# Nanobody recognition of a GIY-YIG nuclease family protein

The target was a GIY-YIG nuclease family protein from Streptomyces.

Target sequence: MLVHNCNKNQGIYVFNDLTKPGHVYVGKTNDFNVRLAKHIQLGRLADKADAICVHVCGDDTELRITEHIFKDQFQKMGIKLSSGIEGYGRNLYNARKYAVQLELPFEK

Starting nanobody, numbered sequentially along the chain: QVQLVESGGGLVQAGGSLRLSCAASGFTIIDNTMAWYRQAPGKEREWVAAIRVRRGTPKYADSVKGRFTISRDNAKNTVYLQMNSLKPEDTAVYYCYVNRGREYWGQGTQVTVSA

Folding the sequences together gives this model.
Amino acid sequence: MLVHNCNKNQGIYVFNDLTKPGHVYVGKTNDFNVRLAKHIQLGRLADKADAICVHVCGDDTELRITEHIFKDQFQKMGIKLSSGIEGYGRNLYNARKYAVQLELPFEK
Amino acid sequence: QVQLVESGGGLVQAGGSLRLSCAASGFTIIDNTMAWYRQAPGKEREWVAAIRVRRGTPKYADSVKGRFTISRDNAKNTVYLQMNSLKPEDTAVYYCYVNRGREYWGQGTQVTVSA
């Protein structure tokens, strides 16, 4: 029998990053409450209710894959991300090269 | 010590096939989801396929569905990616991946598909 991690506090979260206007933050976590509180402390997020949280039932590999899928979908929509698919700043130069100036779905 | 070693890459003409292998050591793959990613020059890594190893349940990115097949051999502690009907846009370095509390990536194997 495959043992799923069905932790309802784990998944993908998305919010408009207050420290990078026009950018969306996409992240994964095993605990939404802990991770969103950290982002509030860092000034990226004003309130947990401003984030969209999507629960993911699966192990850490599946969580990482789901995070990638969300980031890829947002980039295809022309949404600028606060971090690249592989992490903070690493591919930011390349992301800027392909960015399209479109209104972000959460900023209108 | 967890290690992932990819092999089987190479140069192939469009429409051709390749089979990639990912030999895992330092853990048994049976309790894990294993995945393949790829990275083309100037692009970020993108997810290709995953398998829940115990039951052999596969999942695929839309761009490879129907052409690629992920599988495993538990006795060899190895995951495979059978790539059929290859296209030039499949040209990339292919990476094996697992997350076991921290991320583990292989060194990658180059796949080049000529027109």

None of these binders was made or assayed; all structures and outcomes were computed.

## Step 1: Ala35Asn/Asn99Lys

Engineered into the starting design, Ala35Asn/Asn99Lys greatly loosened predicted binding, leaving no reliable pose. Ala35 in CDR1 had grazed target Thr61 and Ile65, while Asn99 in CDR3 had packed against target Asp60 and Thr61, with a backbone hydrogen bond to the latter. Either larger side chain may have crowded this patch. The starting sequence remained the working design.

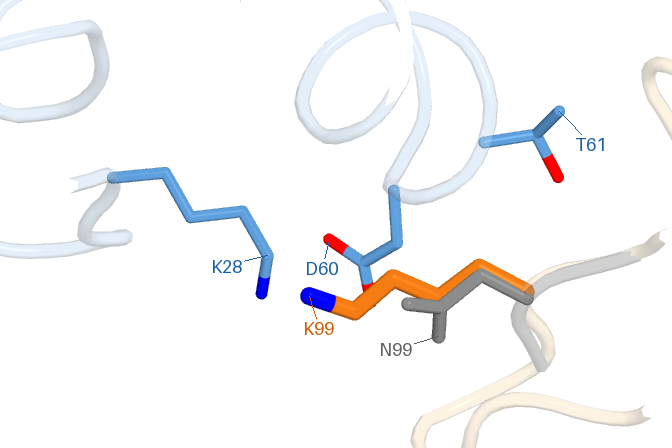
Asn99Lys overlaid on the earlier pose, with the old side chain gray, the new one orange, and target Lys28, Asp60 and Thr61 blue. These views use one predicted model apiece and draw its polar contacts as dashes; a bond that most other predictions lack is treated as absent in the text.

## Step 2: Thr33Asp/Ala50Leu

With Thr33Asp/Ala50Leu, the binder was predicted to grip far worse and could not be placed with confidence. Thr33 in CDR1 had hydrogen-bonded to target Asp59 and Glu62, carboxylates that would probably repel an aspartate. Ala50 in CDR2 had just reached target Ile65, where leucine may have been too bulky.

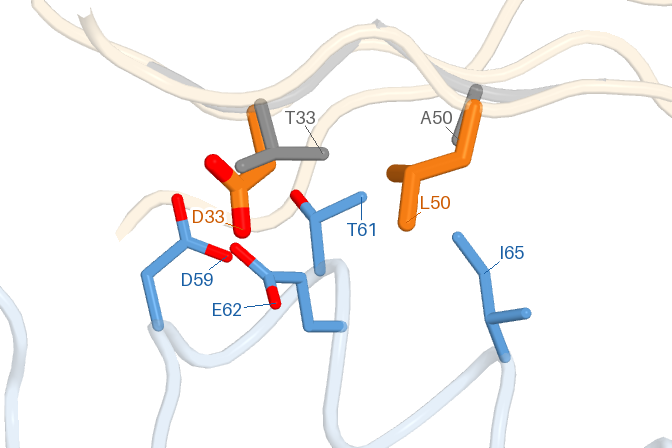
Thr33Asp/Ala50Leu overlaid near target Asp59, Thr61, Glu62 and Ile65.

## Step 3: Lys59Ser/Asn99Gly

The Lys59Ser/Asn99Gly change helped predicted binding. In CDR2, Lys59 had lacked a stable partner, whereas serine hydrogen-bonded to the backbone of target Pro105. Gly99 gave up asparagine's packing but kept the backbone hydrogen bond to target Thr61.

Elsewhere, binder Trp47 and Trp105 gained packing against target Pro105 and Arg64, respectively, and binder Glu103 formed a salt bridge with target Lys28. Smaller side chains may have let the surfaces settle together, though neither substitution was tried alone. Both entered the working design.

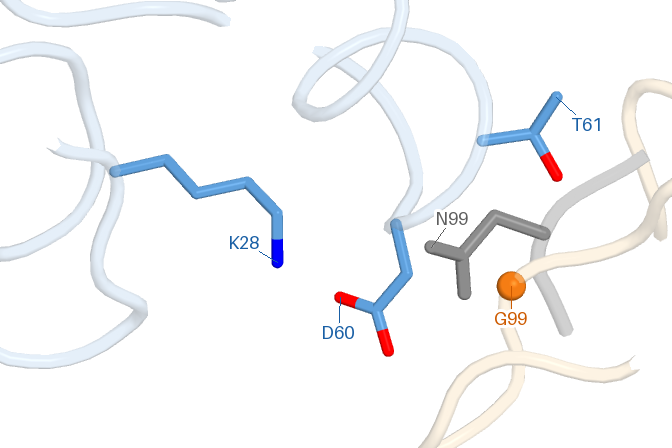
Asn99Gly beside target Lys28, Asp60 and Thr61.

## Step 4: Gly101Ile/Glu103Gln

The Gly101Ile/Glu103Gln change in CDR3 seemed to hurt badly in the predictions, which gave no dependable complex. Glu103 had formed salt bridges with target Lys28 and Arg64, which a neutral amide cannot do. The Gly101 backbone had hydrogen-bonded to target Asp60, perhaps in a conformation unsuited to branched isoleucine.

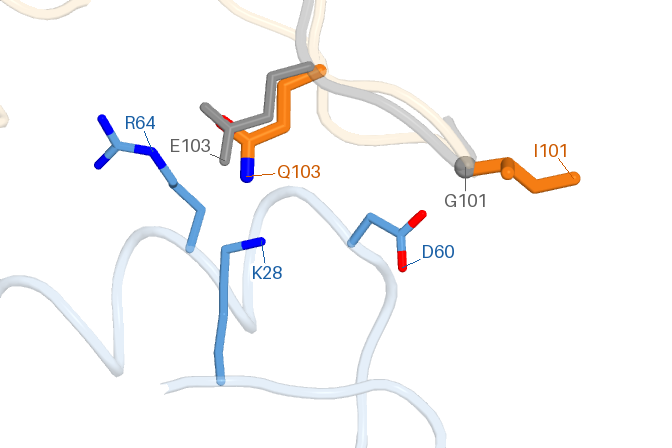
Gly101Ile/Glu103Gln superimposed near target Lys28, Asp60 and Arg64.

## Step 5: Ala50Gly/Tyr97Pro

Introduced into the working design, Ala50Gly/Tyr97Pro sharply weakened computed binding and left the pose uncertain. Tyr97 in CDR3 had rested against target Thr61 and Arg64. Proline removed both its aromatic ring and its backbone amide hydrogen, possibly distorting the chain. Glycine deleted the methyl group with which Ala50 had brushed target Ile65 and Phe106.

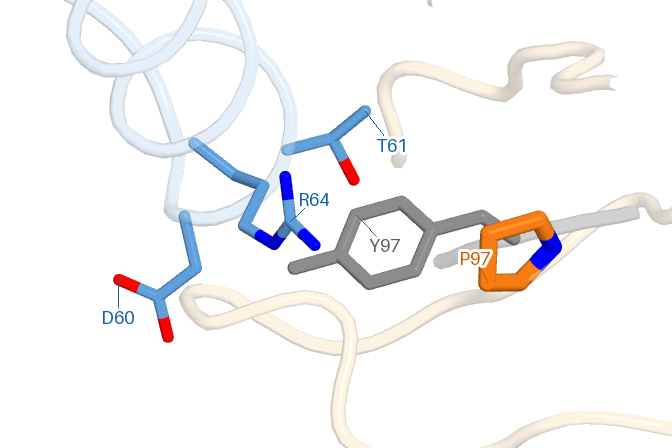
Tyr97Pro overlaid near target Asp60, Thr61 and Arg64.

## Step 6: Thr33Asp/Glu103Gln

With Thr33Asp/Glu103Gln, the modelled grip was much poorer, and no trustworthy arrangement emerged. Both substitutions plausibly spoiled the match of charges. One put an acid where Thr33 had hydrogen-bonded to target Asp59 and Glu62, and the other neutralized the acid facing target Lys28 and Arg64. The binder's net charge was unchanged, suggesting that placement mattered.

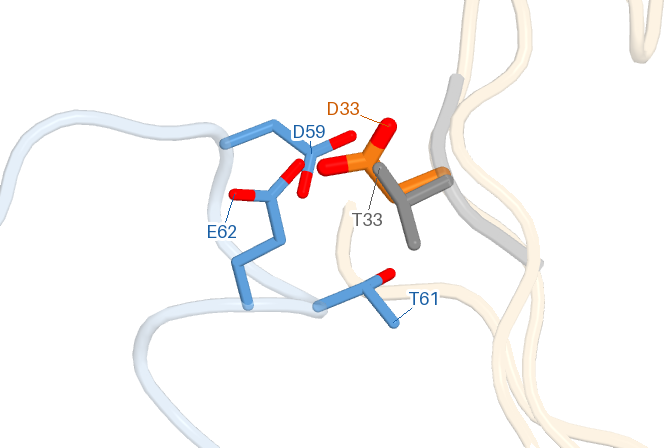
Thr33Asp superimposed near target Asp59, Thr61 and Glu62.

## Step 7: Ala50Trp/Arg52Leu

The Ala50Trp/Arg52Leu change severely hurt predicted binding, with no clear binding mode. Arg52 in CDR2 had formed salt bridges with target Glu62 and Glu107, to which leucine offered no countercharge. Tryptophan may also have overfilled alanine's space beside target Ile65 and Phe106.

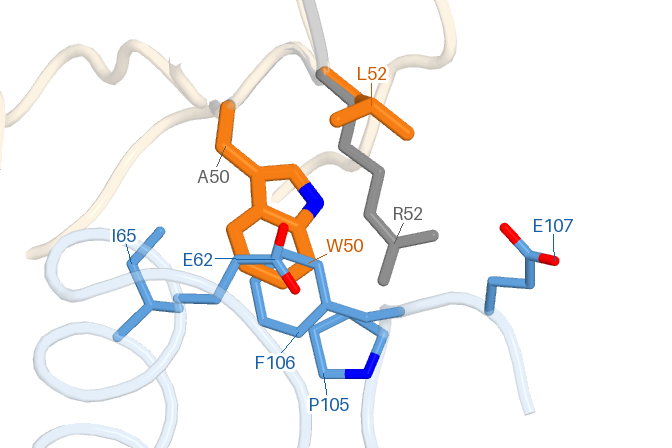
Ala50Trp/Arg52Leu overlaid near target Glu62, Ile65, Phe106 and Glu107.

## Step 8: Thr33Val/Ala50Pro

Thr33Val/Ala50Pro appeared very damaging in the models, which could not seat the binder reliably. Valine resembles threonine in shape but lacks the hydroxyl with which Thr33 had engaged target Asp59 and Glu62. That loss was a plausible cause, although proline at binder position 50, near target Ile65 and Phe106, could also have disrupted its strand.

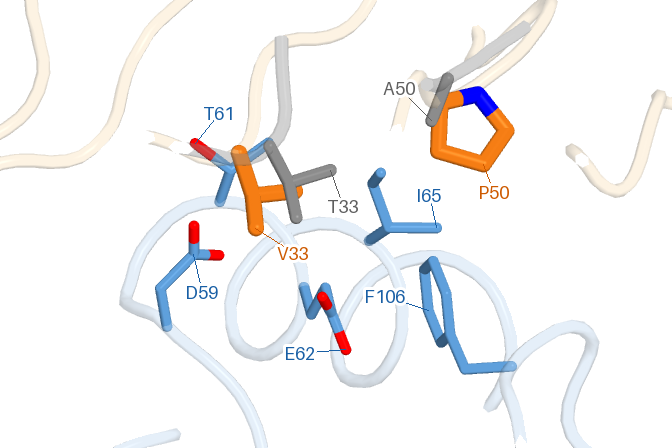
Thr33Val/Ala50Pro superimposed near target Asp59, Glu62, Ile65 and Phe106.

## Step 9: Arg52Asn/Gly99Leu

Built into the working design, Arg52Asn/Gly99Leu loosened predicted binding and produced a different pose. Arg52 had paired with target Glu62 and Glu107; asparagine instead lay against target Asp47 and Asp50, hydrogen-bonding to the latter. Leu99 met target Asn16, whereas glycine had bonded to target Thr61. Lost charge, added bulk or both may have disfavored the original site.

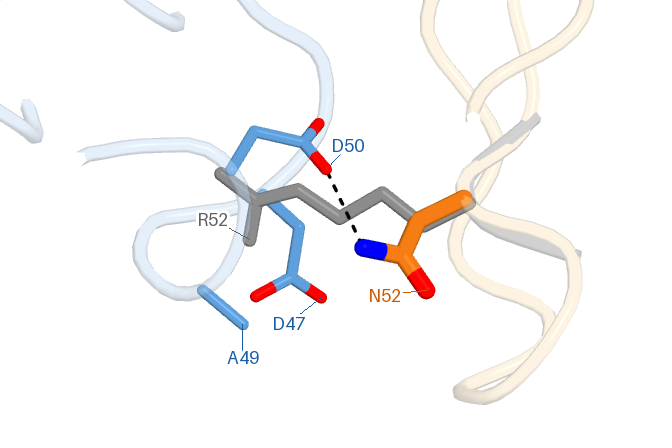
Arg52Asn near target Asp47, Ala49 and Asp50, with the earlier binder laid onto the variant's pose.

## Step 10: Arg52Leu/Gly99Ser

With Arg52Leu/Gly99Ser, the binder was expected to hold the target far less well, and its position was unresolved. Leucine again removed the charge facing target Glu62 and Glu107. Even serine may have fitted poorly where the Gly99 backbone had met target Thr61, but its effect could not be separated from leucine's.

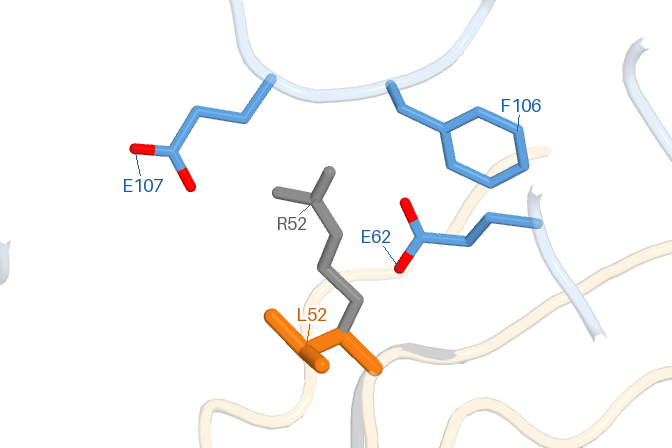
Arg52Leu overlaid near target Glu62, Phe106 and Glu107.

## Step 11: Arg52Lys/Tyr97Glu

The Arg52Lys/Tyr97Glu change greatly impaired computed binding and yielded no convincing pose. Lysine kept a positive charge for target Glu62 and Glu107, though without arginine's broad array of hydrogen-bond donors. Glutamate replaced the ring that had covered target Thr61 and Arg64 with a charge that is costly to bury. Either could have been responsible.

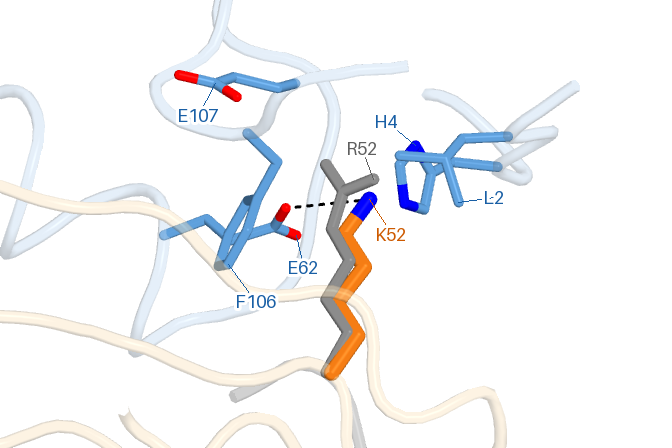
Arg52Lys with target Glu62, Phe106 and Glu107.

## Step 12: Arg55Tyr/Arg100Tyr

The Arg55Tyr/Arg100Tyr change seemed to hurt, according to the predictions. Arg55 in CDR2 had made no lasting contact, while tyrosine hydrogen-bonded to the backbone of target Met1 and leaned on target Leu2. Binder position 100 only skimmed target Asp60 before and after. These contacts did not explain the decline.

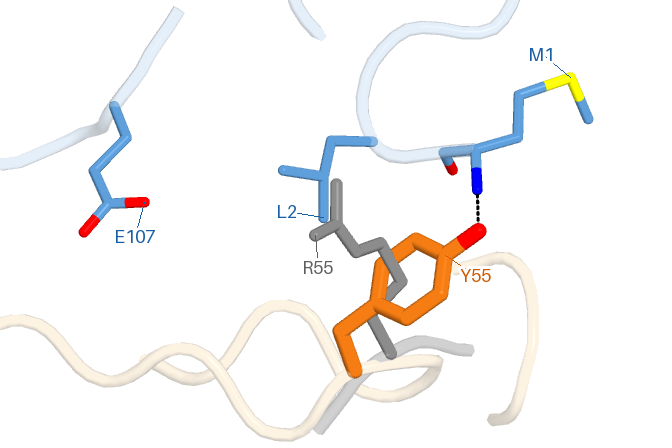
Arg55Tyr beside target Met1, Leu2 and Glu107.

## Step 13: Asn32Ser/Arg55Tyr

Engineered into the working design, Asn32Ser/Arg55Tyr roughly preserved predicted binding. Position 32 in CDR1 stayed in marginal contact with target Asp59, and Tyr55 gained packing against target Met1. This pointed to Arg100Tyr as the liability in step 12, unless Ser32 offset a cost of Tyr55. The working design was still that of step 3.

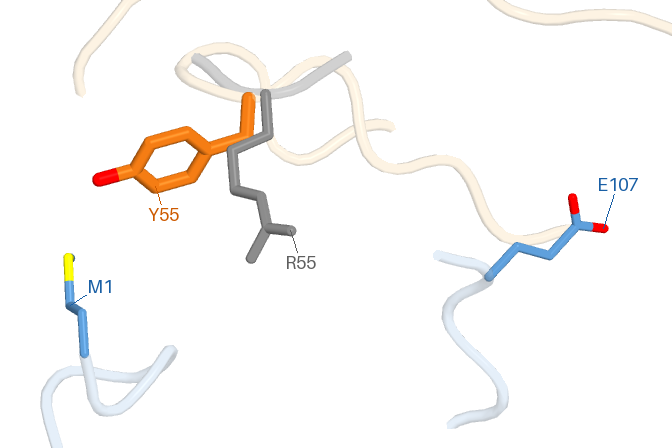
Arg55Tyr beside target Met1 and Glu107.

## Step 14: Ser59Leu/Arg102Ser

With Ser59Leu/Arg102Ser, the binder was predicted to grip better. Leu59 traded serine's hydrogen bond for packing against target Leu104, Pro105 and Phe106, a nonpolar stretch suited to it. Binder Pro58 gained packing and a backbone-to-backbone hydrogen bond with target Glu107, and binder Thr33 reached target Phe106, although binder Trp47 lost its packing against target Pro105.

Position 102 in CDR3 had no persistent contact in either form, but an indirect benefit from removing its charge remained possible. Both substitutions were carried forward.

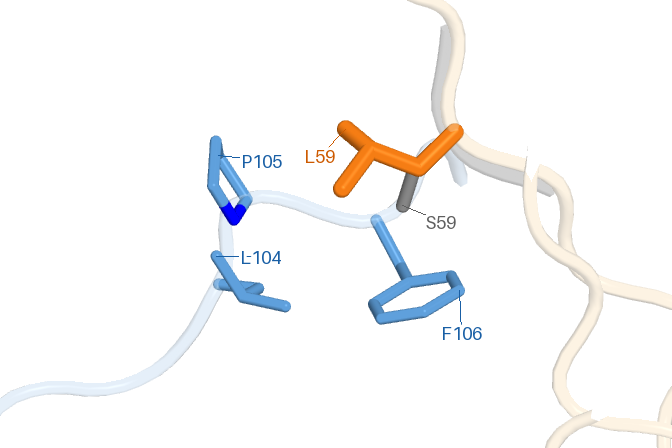
Ser59Leu beside target Leu104, Pro105 and Phe106.

## Step 15: Leu59Ser/Tyr97Phe

The Leu59Ser/Tyr97Phe change helped modelled binding, and the pose shifted. Phe97 kept tyrosine's contacts with target Thr61 and Arg64 and added Ile65 and His68, perhaps because a ring without a hydroxyl nestled more easily against that helix. The restored Ser59 regained its hydrogen bond to the target Pro105 backbone while still packing against Pro105 and Phe106.

In the binder's framework, Tyr37 gained packing against target Ile65 and His68 and a hydrogen bond to the histidine, which binder Trp47 no longer lay against. Binder Thr33 and Arg52 lost their packing with target Phe106. The pair entered the working design, their separate contributions unknown.

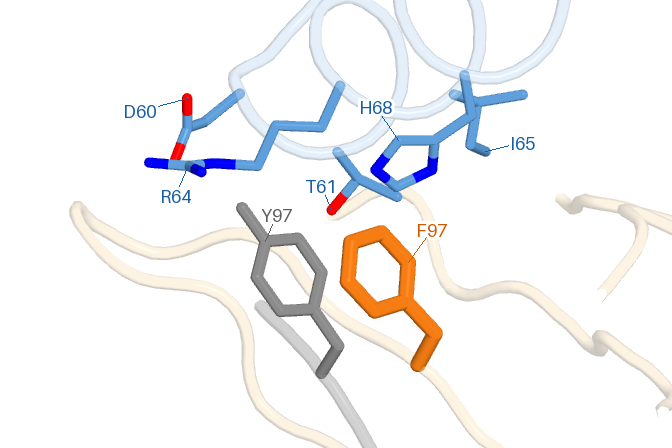
Tyr97Phe with target Thr61, Arg64, Ile65 and His68.

## Step 16: Asp31Asn/Phe97Leu

Asp31Asn/Phe97Leu appeared to harm predicted binding. Where phenylalanine had spanned target Thr61, Arg64, Ile65 and His68, leucine scarcely reached Thr61, suggesting that hydrophobicity without a broad ring was insufficient. In CDR1, Asp31 had rested on target Met1, whereas asparagine only grazed target Asp59, which may also have contributed.

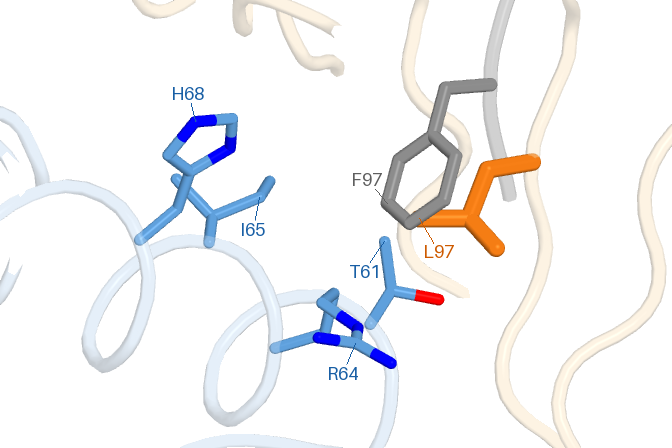
Phe97Leu with target Thr61, Arg64, Ile65 and His68.

## Step 17: Arg52Asn/Arg55Gln

Placed in the working design, Arg52Asn/Arg55Gln loosened computed binding. Arg52 had formed a salt bridge with target Glu62 and hydrogen bonds to the backbones of target Cys57 and Glu107. The shorter, neutral asparagine kept none of these, a likely source of the decline. Previously unengaged, binder position 55 merely brushed target His4 as glutamine. Binder Thr33 also lost its hydrogen bond to target Glu62, and binder Ser59 and Phe97 lost packing against target Phe106 and Ile65, respectively.

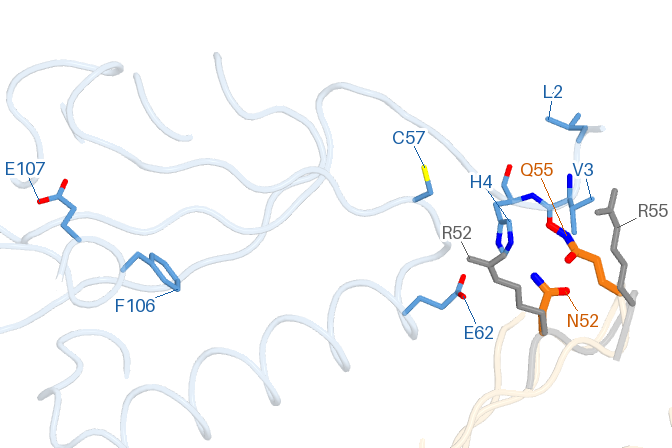
Arg52Asn/Arg55Gln with target His4, Cys57, Glu62 and Glu107.

## The resulting design and the target's preferences

The best design came from step 15 and differed from the start by Lys59Ser/Tyr97Phe/Asn99Gly/Arg102Ser. It was predicted to bind far better than the starting nanobody, through a confidently modelled interface.

Final sequence: QVQLVESGGGLVQAGGSLRLSCAASGFTIIDNTMAWYRQAPGKEREWVAAIRVRRGTPSYADSVKGRFTISRDNAKNTVYLQMNSLKPEDTAVYYCFVGRGSEYWGQGTQVTVSA

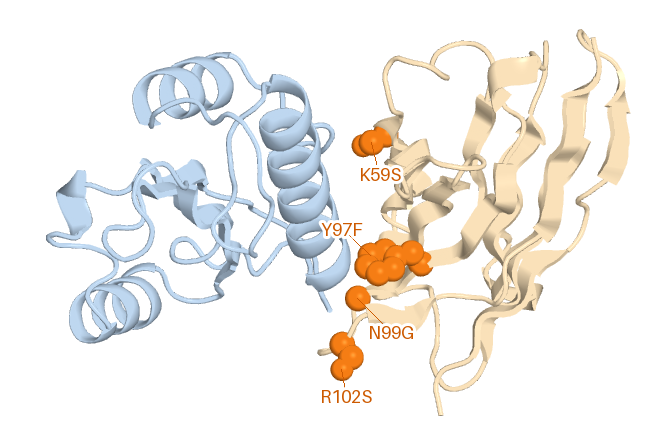
The whole final complex, with the target pale blue, the binder pale orange and side chains that differ from the start as orange spheres.

Along the target helix from Thr61 to Ile69, the predictions favored aromatic binder residues: Tyr37, Trp47, Trp105 and Phe97. Around them they favored matched polar groups, with the Thr33 hydroxyl facing target Asp59 and Glu62, Arg52 reaching target Glu62 and nearby backbone, and Glu103 opposite target Arg64. The best models kept small residues at Ala50, against target Phe106, and at Gly99 and Gly101, whose backbones bonded to the helix. Binder position 59 accepted serine or leucine beside target Pro105, while extra contacts from position 55 brought no evident gain.

Because substitutions came in pairs, each preference remained an inference. The predictions disfavored designs that put an acid or valine at binder position 33, replaced Ala50 or Arg52, removed the aromatic ring at 97, enlarged Gly99 or Gly101, or neutralized Glu103.